# Varying a minibinder against a RelE/ParE family toxin

The target is a bacterial toxin of the RelE/ParE family, part of a type II toxin-antitoxin system.

Target sequence: MKREVVLSPAATRQFRALRAYDQGLLREAMKTQLQDDDAMQENRNRFRLRRPSEFADFELRARDLRVFYRVAQDQVQVALIGRKRGNALIVEGRRFVL

Starting binder sequence: MSEEEKTKEEKIAEKKMDLLKTKLAIFEILVLSQPEDKEKEEAILEEVTKPMIETMKEDKLLSKVDPKVLQELVEEFKKRAREYLKREEEMQ

Structure prediction before any mutation:
């Protein structure tokens, strides 16, 4: 059964801040990897986080974009969207060194 | 239709909660996106905490709130972030 992908308020702001090309890239990745496939099964683009957080259990990678999500019933709930830049994650225009 | 007229106080409370949840999500996800390393966990906490005051000063509503109340929000974030780290340690 396909799941609906739902963005949190924060993830919605983060998605809308992406340039149009990146929005298209990410929309396609979420459709093919989260909605139309088993979002809970790891592969080369989907990874389980070391342990559950209050907000996400998995990470989807689409080029340098990173989508952090969890799965609840019929929904994939996206908590945060960021961009990997070298050793940093960029979220809402702020750089966080990993 | 969703309610469109909220008091200034209700809007401020929503902004505070949204900021808190967003920062906690960033913090927890950053910790979980790399191998466990207690030194890095504290560095991540500092990196997420540092821009909170700037974020609040840039917000149209929060920039007008008593700085003491904004500092209380920062301390609540740190408290919850450290509680999360303690749960991680105990799960080992």
């Amino acid at each position: 059964m396909k799941r609906e992908v739902v963005l949190s308020p924060a993830a919605t702001r983060q998605f809308r801040a992406l340039r149009a090309y990146d929005q298209g890239l990410l929309r396609e990745a979420m459709k093919t990897q989260l909605q139309d496939d088993d979002a809970m099964q790891e592969n080369r683009n989907r990874f389980r986080l070391r342990r559950p957080s209050e907000f996400a259990d998995f990470e989807l990678r689409a080029r340098d974009l990173r989508v952090f999500y969890r799965v609840a019933q019929d929904q994939v709930q996206v908590a945060l969207i960021g961009r990997k830049r070298g050793n940093a994650l960029i979220v809402e225009g702020r750089r966080f060194v990993l | 239709m969703s309610e469109e007229e909220k008091t200034k106080e209700e809007k401020i409370a929503e902004k505070k909660m949204d900021l808190l949840k967003t920062k906690l999500a960033i913090f927890e996800i950053l910790v979980l996106s790399q191998p466990e390393d207690k030194e890095k966990e504290e560095a991540i906490l500092e990196e997420v905490t540092k821009p909170m005051i700037e974020t609040m000063k840039e917000d149209k509503l929060l920039s007008k709130v008593d700085p003491k109340v904004l500092q209380e929000l920062v301390e609540e974030f740190k408290k919850r972030a450290r509680e999360y780290l303690k749960r991680e340690e105990e799960m080992q």

The site on the target centers on a hydrophobic strand surface formed by F68, L80, L89, V91 and F96. Around it lie a helix carrying A10 and R13, a loop running from L49 to A56, and the end of the chain, from R94 to L98.

The binder has 92 residues and three helices. Helix 1 lies across the hydrophobic surface, helix 2 meets target R94 and F96, and helix 3 reaches the target loop. All structures and binding effects described here are computed, and none has been measured. Each step makes one or two swaps in the incumbent, the best design so far, and is compared with it.

1. P to S at position 51, in helix 2, greatly improves the modelled interface. The proline rests against target R94, and the serine keeps that contact while also reaching F96. Elsewhere, binder R80 gains a salt bridge to target E54. Proline lacks the backbone NH that a helix uses for hydrogen bonding, so replacing it probably lets helix 2 settle better against the target. The serine is carried forward.

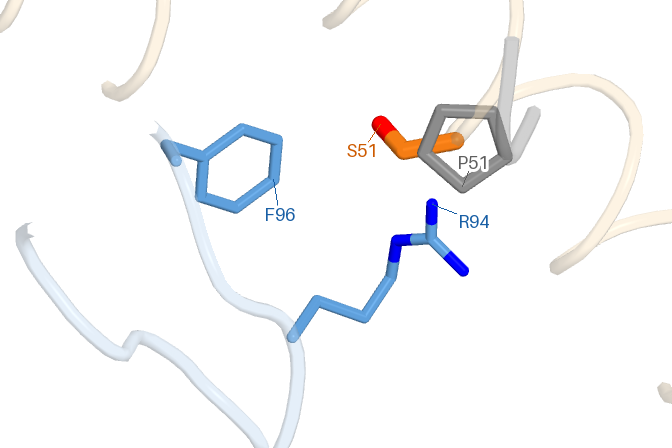
P to S at position 51, with the old side chain in gray, the new one in orange, and target R94 and F96 in blue. Throughout, dashed lines are the polar contacts of just the one model drawn; only those that persist from model to model count as bonds in the text.

2. With D to K at position 18, in helix 1, the design ranks lower. The aspartate forms a salt bridge with target R13, whereas the lysine finds no lasting partner, and binder T22 also loses its hydrogen bond to R13. A new salt bridge from binder E47 to target R94 apparently does not make up for placing a positive charge near an arginine. The aspartate stays.

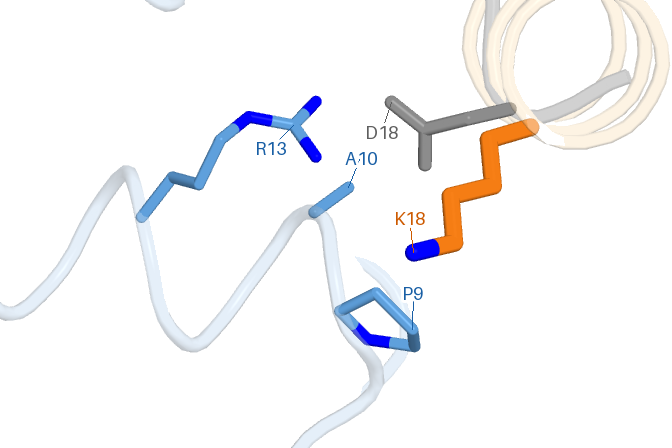
D to K at position 18, beside target P9, A10 and R13.

3. I to Y at position 26, in helix 1, is computed to be strongly unfavorable. The isoleucine sits against target L80, V91 and F96. Tyrosine touches these and L98 too, but the binder shifts, losing the hydrogen bonds from its T22 to target R13 and from its E28 to target S53 and the E54 backbone. The ring is probably too bulky to fit without displacing the helix, and the swap is dropped.

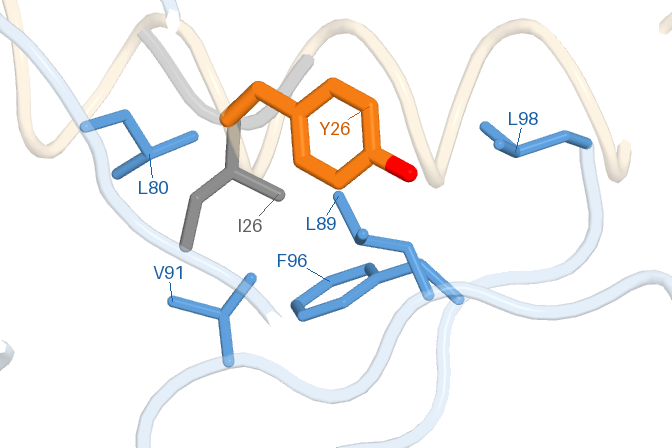
I to Y at position 26, among target L80, L89, V91, F96 and L98.

4. This step pairs E to T at position 28, in helix 1, with E to W at position 47, in helix 2, and ranks far lower. In the incumbent, E28 hydrogen-bonds to target S53 and the E54 backbone and lies against F55, while binder E47 touches target F96. The variant cannot be placed reliably on the target, so its contacts are unknown. Threonine may be too short to hold the loop, but the tryptophan could also be responsible. Neither is kept.

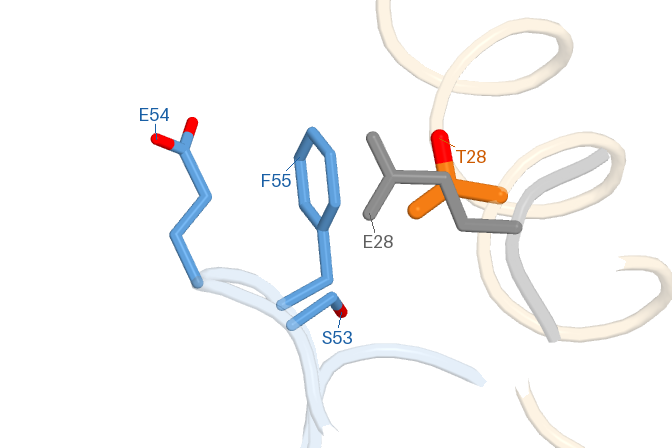
E to T at position 28, with target S53, E54 and F55.

5. On swapping E to I at position 41, in helix 2, the modelled interface deteriorates sharply. The glutamate only grazes target R50 and the isoleucine makes no consistent contact, so direct interactions explain little. However, the backbones of binder V31 and Q34 both lose their hydrogen bonds to R50. The negative charge may help position the target's arginine-bearing loop. The incumbent stands.

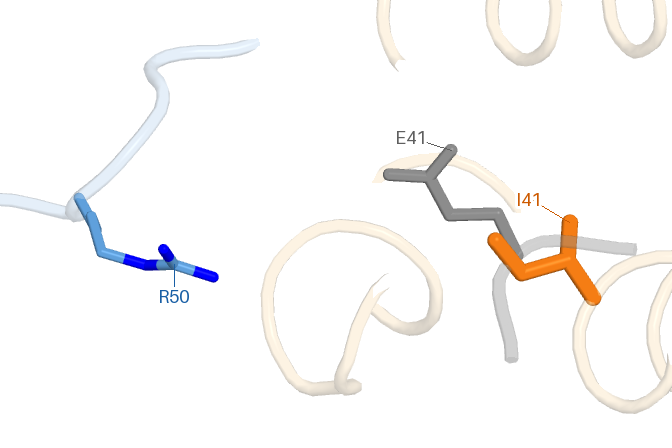
E to I at position 41, near target R50.

6. Two swaps in helix 1, I to V at position 29 and L to A at position 32, are together computed to be favorable. Valine keeps the isoleucine's contacts with target F68 and L80. The leucine lies against target L49, R50 and R51, while the alanine retains L49 and forms a hydrogen bond between its own backbone and that of R50. Binder A25 also reaches target L80. Smaller side chains may let the helix approach more closely, though neither swap can be credited alone. Both join the incumbent.

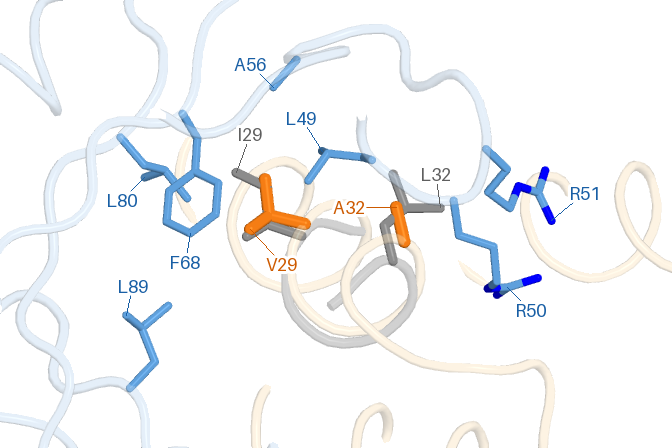
L to A at position 32 and I to V at position 29, with target L49, R50, R51, F68 and L80.

7. E to L at position 88, in helix 3, ranks higher. The glutamate forms salt bridges with target R50 and R51, which the leucine gives up while lying against R51 and P52. The backbone hydrogen bonds of binder V31 and Q34 move from target R50 to R51, and binder A32 gains one with the R51 backbone. Exposed salt bridges often contribute little because water competes for both charges, so a nonpolar contact with a rearranged loop may be worth more. The leucine is carried forward.

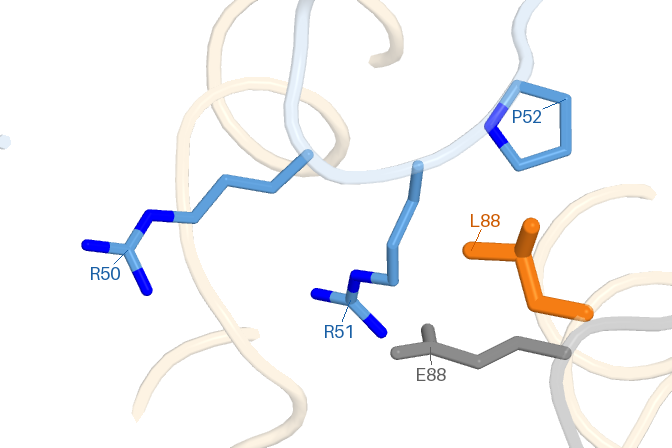
E to L at position 88, next to target R50, R51 and P52.

8. Combining S to Q at position 33, at the end of helix 1, with E to V at position 47 leaves the ranking about the same. The serine only brushes the target, whereas glutamine reaches F68. Valine meets target F96 but lacks the glutamate's hydrogen bond to the V97 backbone, and binder Q34 loses contact with target L98. Gains and losses may cancel, and the incumbent is retained.

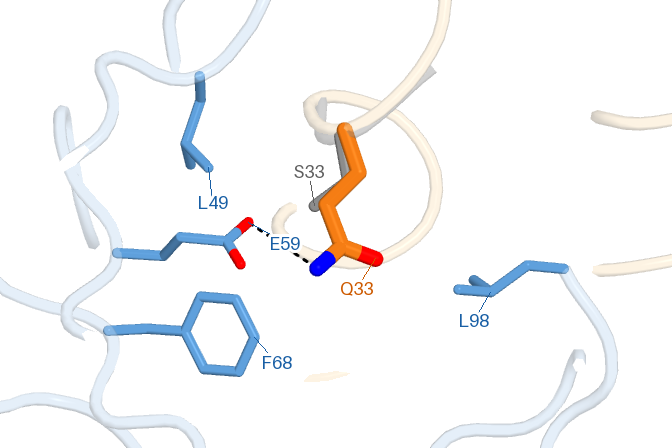
S to Q at position 33, with target L49, E59, F68 and L98.

9. S to Y at position 33, made alone, is computed to be neutral. The ring extends to target F68 and L98, well beyond the serine's light contacts, but binder Q34 again parts from L98. A larger residue here seems to exchange one contact for another without net benefit, so the serine remains.

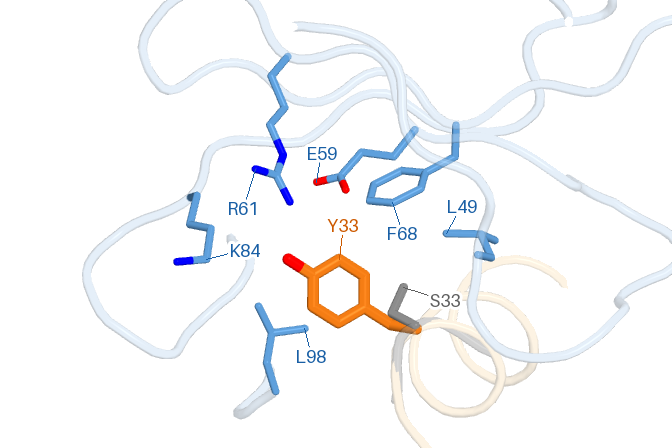
S to Y at position 33, with nearby target residues including L49, F68 and L98.

10. After L to V at position 24, in helix 1, the modelled interface is essentially unchanged. Both side chains lie against target F55, suggesting that the shorter hydrophobic residue is enough for this contact. With no advantage to valine, the incumbent keeps its leucine.

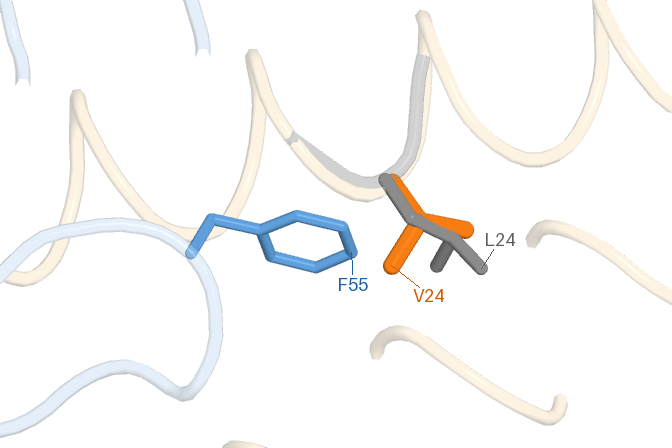
L to V at position 24, beside target F55.

11. A to E at position 32 together with Q to Y at position 34, in the loop after helix 1, ranks far lower. The glutamate still touches target L49 and R51 and adds a hydrogen bond to S53, but the alanine's backbone bonds to R50 and R51 disappear. The tyrosine stays against target L98 and bonds to its backbone, while binder positions 34 and 35 both lose backbone bonds to target R51. Disrupting this network is the likely cost, although the two swaps are not separated. Both are discarded.

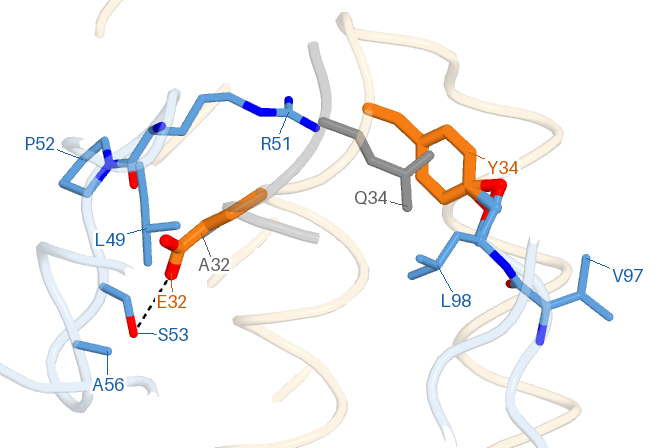
A to E at position 32 and Q to Y at position 34, with target L49, R51, S53 and L98.

12. The ranking holds steady with D to T at position 37, in the binder's loop, and I to S at position 44, in helix 2. The aspartate's faint contact with target R51 disappears, and position 44 only skims target V97 with either residue. Nearby contacts reshuffle: binder Q34 and P35 lose backbone bonds to target R51, for example, while binder S33 gains one to R50. These changes appear to balance, and neither swap is adopted.

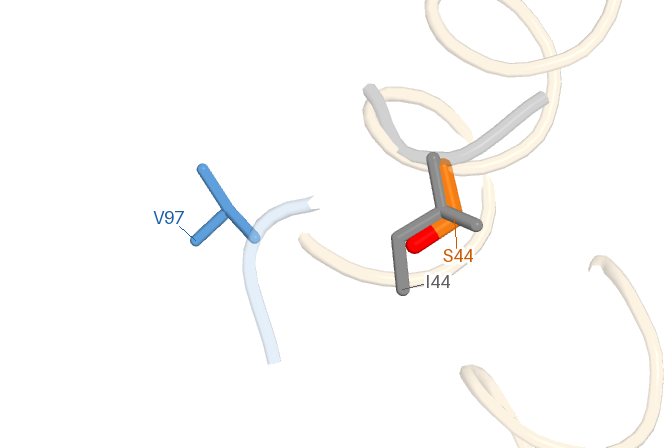
I to S at position 44, near target V97.

13. Q to S at position 34 ranks level with the incumbent. Serine gives up the glutamine's contact with target L98 but preserves the backbone hydrogen bond to R51. Along with step 11, this suggests that backbone placement matters more here than side-chain contact with L98. The glutamine stays.

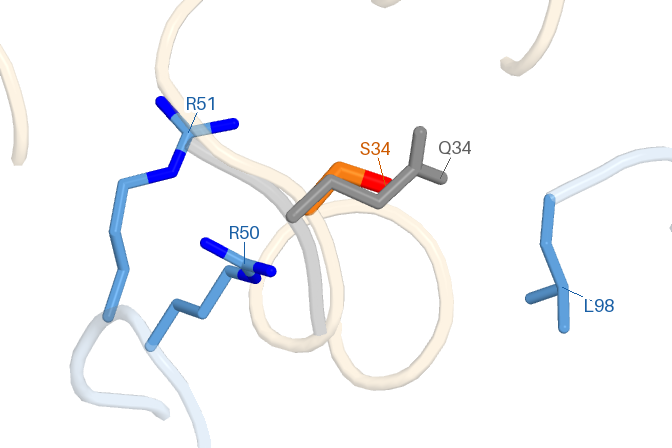
Q to S at position 34, with target R50, R51 and L98.

14. E to D at position 54, in the binder's helix 2, makes no appreciable computed difference. The glutamate hardly reaches target R94, whereas the aspartate forms a salt bridge with it. The cost of removing water from the charges may offset their attraction. The incumbent is unchanged.

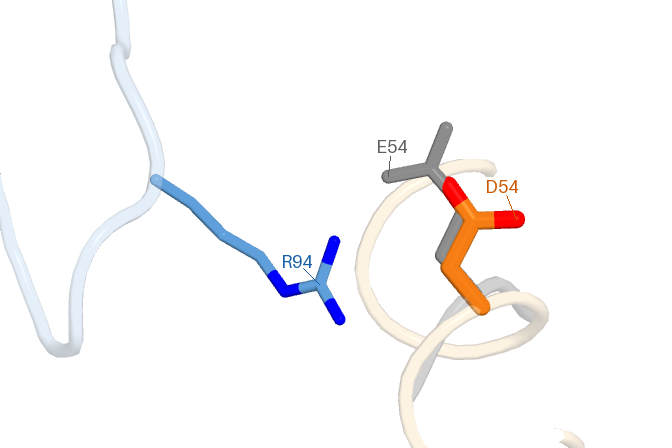
E to D at binder position 54, beside target R94.

15. With A to E at position 25 and E to P at position 28, both in helix 1, the modelled interface deteriorates greatly. Both positions still touch target F55, but the proline lacks the hydrogen bonds to target S53 and the E54 backbone. Binder T22 also loses contact with target A10, as does binder L24 with F55. Proline probably distorts the helix, and a charged residue may fit poorly in the alanine's space. Either could explain the result, and neither is kept.

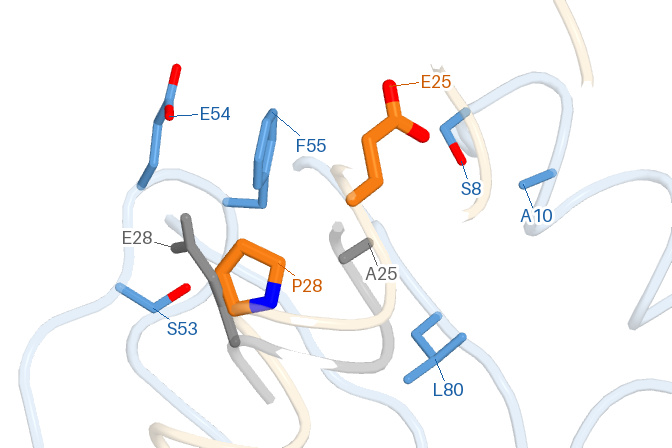
E to P at position 28 and A to E at position 25, with target A10, S53, E54, F55 and L80.

16. P to E at position 35, in the binder's loop, and E to Q at position 47 are jointly computed to be neutral. The new glutamate retains the proline's contacts with target R50 and R51 and adds a salt bridge to R50. The glutamine keeps the hydrogen bond to the target V97 backbone and also rests against F96 and V97. Binder K40, however, loses its hold on target L98, which may cancel these gains. The incumbent stays.

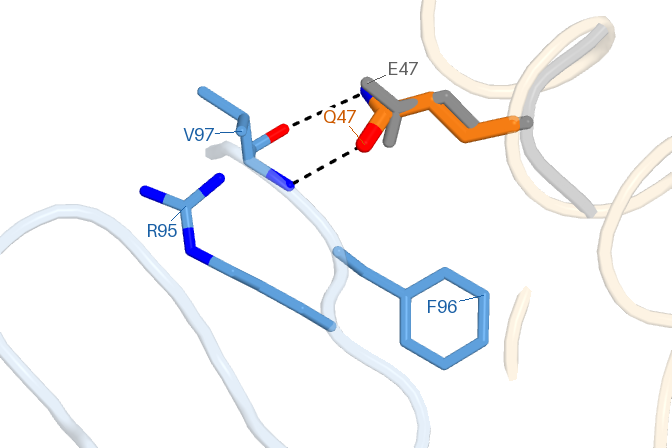
E to Q at position 47, with target R95, F96 and V97.

The best design overall is the incumbent from step 7, which ranks far higher than the start and has a confidently predicted interface. It carries I to V at position 29, L to A at position 32, P to S at position 51 and E to L at position 88.

Final binder sequence: MSEEEKTKEEKIAEKKMDLLKTKLAIFEVLVASQPEDKEKEEAILEEVTKSMIETMKEDKLLSKVDPKVLQELVEEFKKRAREYLKRLEEMQ

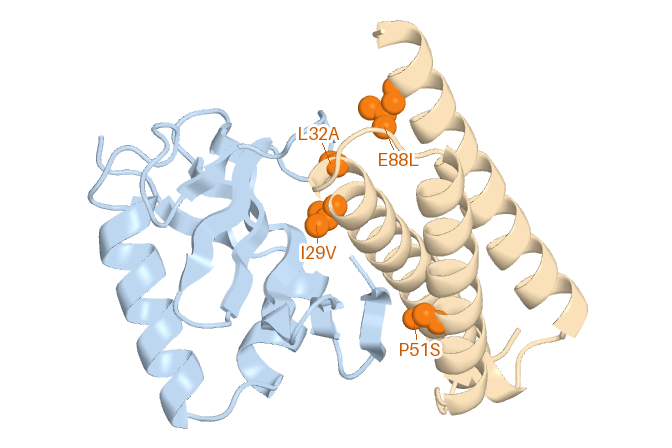
The whole final complex, with the target in pale blue, the binder in pale orange, and side chains that differ from the start as orange spheres.

Against this target, the predictions favor a first helix that presents compact hydrophobic side chains. Binder I26, V29 and L30 cover the target's strand surface, while binder A25 and either leucine or valine at position 24 meet target F55. Alanine at position 32, tested alongside valine at 29, appears to let the binder's backbone bond closely to target R50 and R51. Leucine is preferred to glutamate at position 88, against target R51 and P52, and serine is much preferred to proline at position 51, beside target F96.

Around this core, the predictions favor keeping particular acidic residues: binder D18 for target R13, binder E41 for the arginine-bearing loop, where it pairs with R51 in the final model, and probably binder E28 for target S53 and the E54 backbone. Extra salt bridges or larger side chains at the rim bring no clear predicted gain. The changes to avoid are a positive charge at position 18, a bulky ring at 26 and a hydrophobic replacement at 41. Paired swaps also argue, less certainly, against proline within helix 1 and glutamate in place of the alanines at 25 and 32.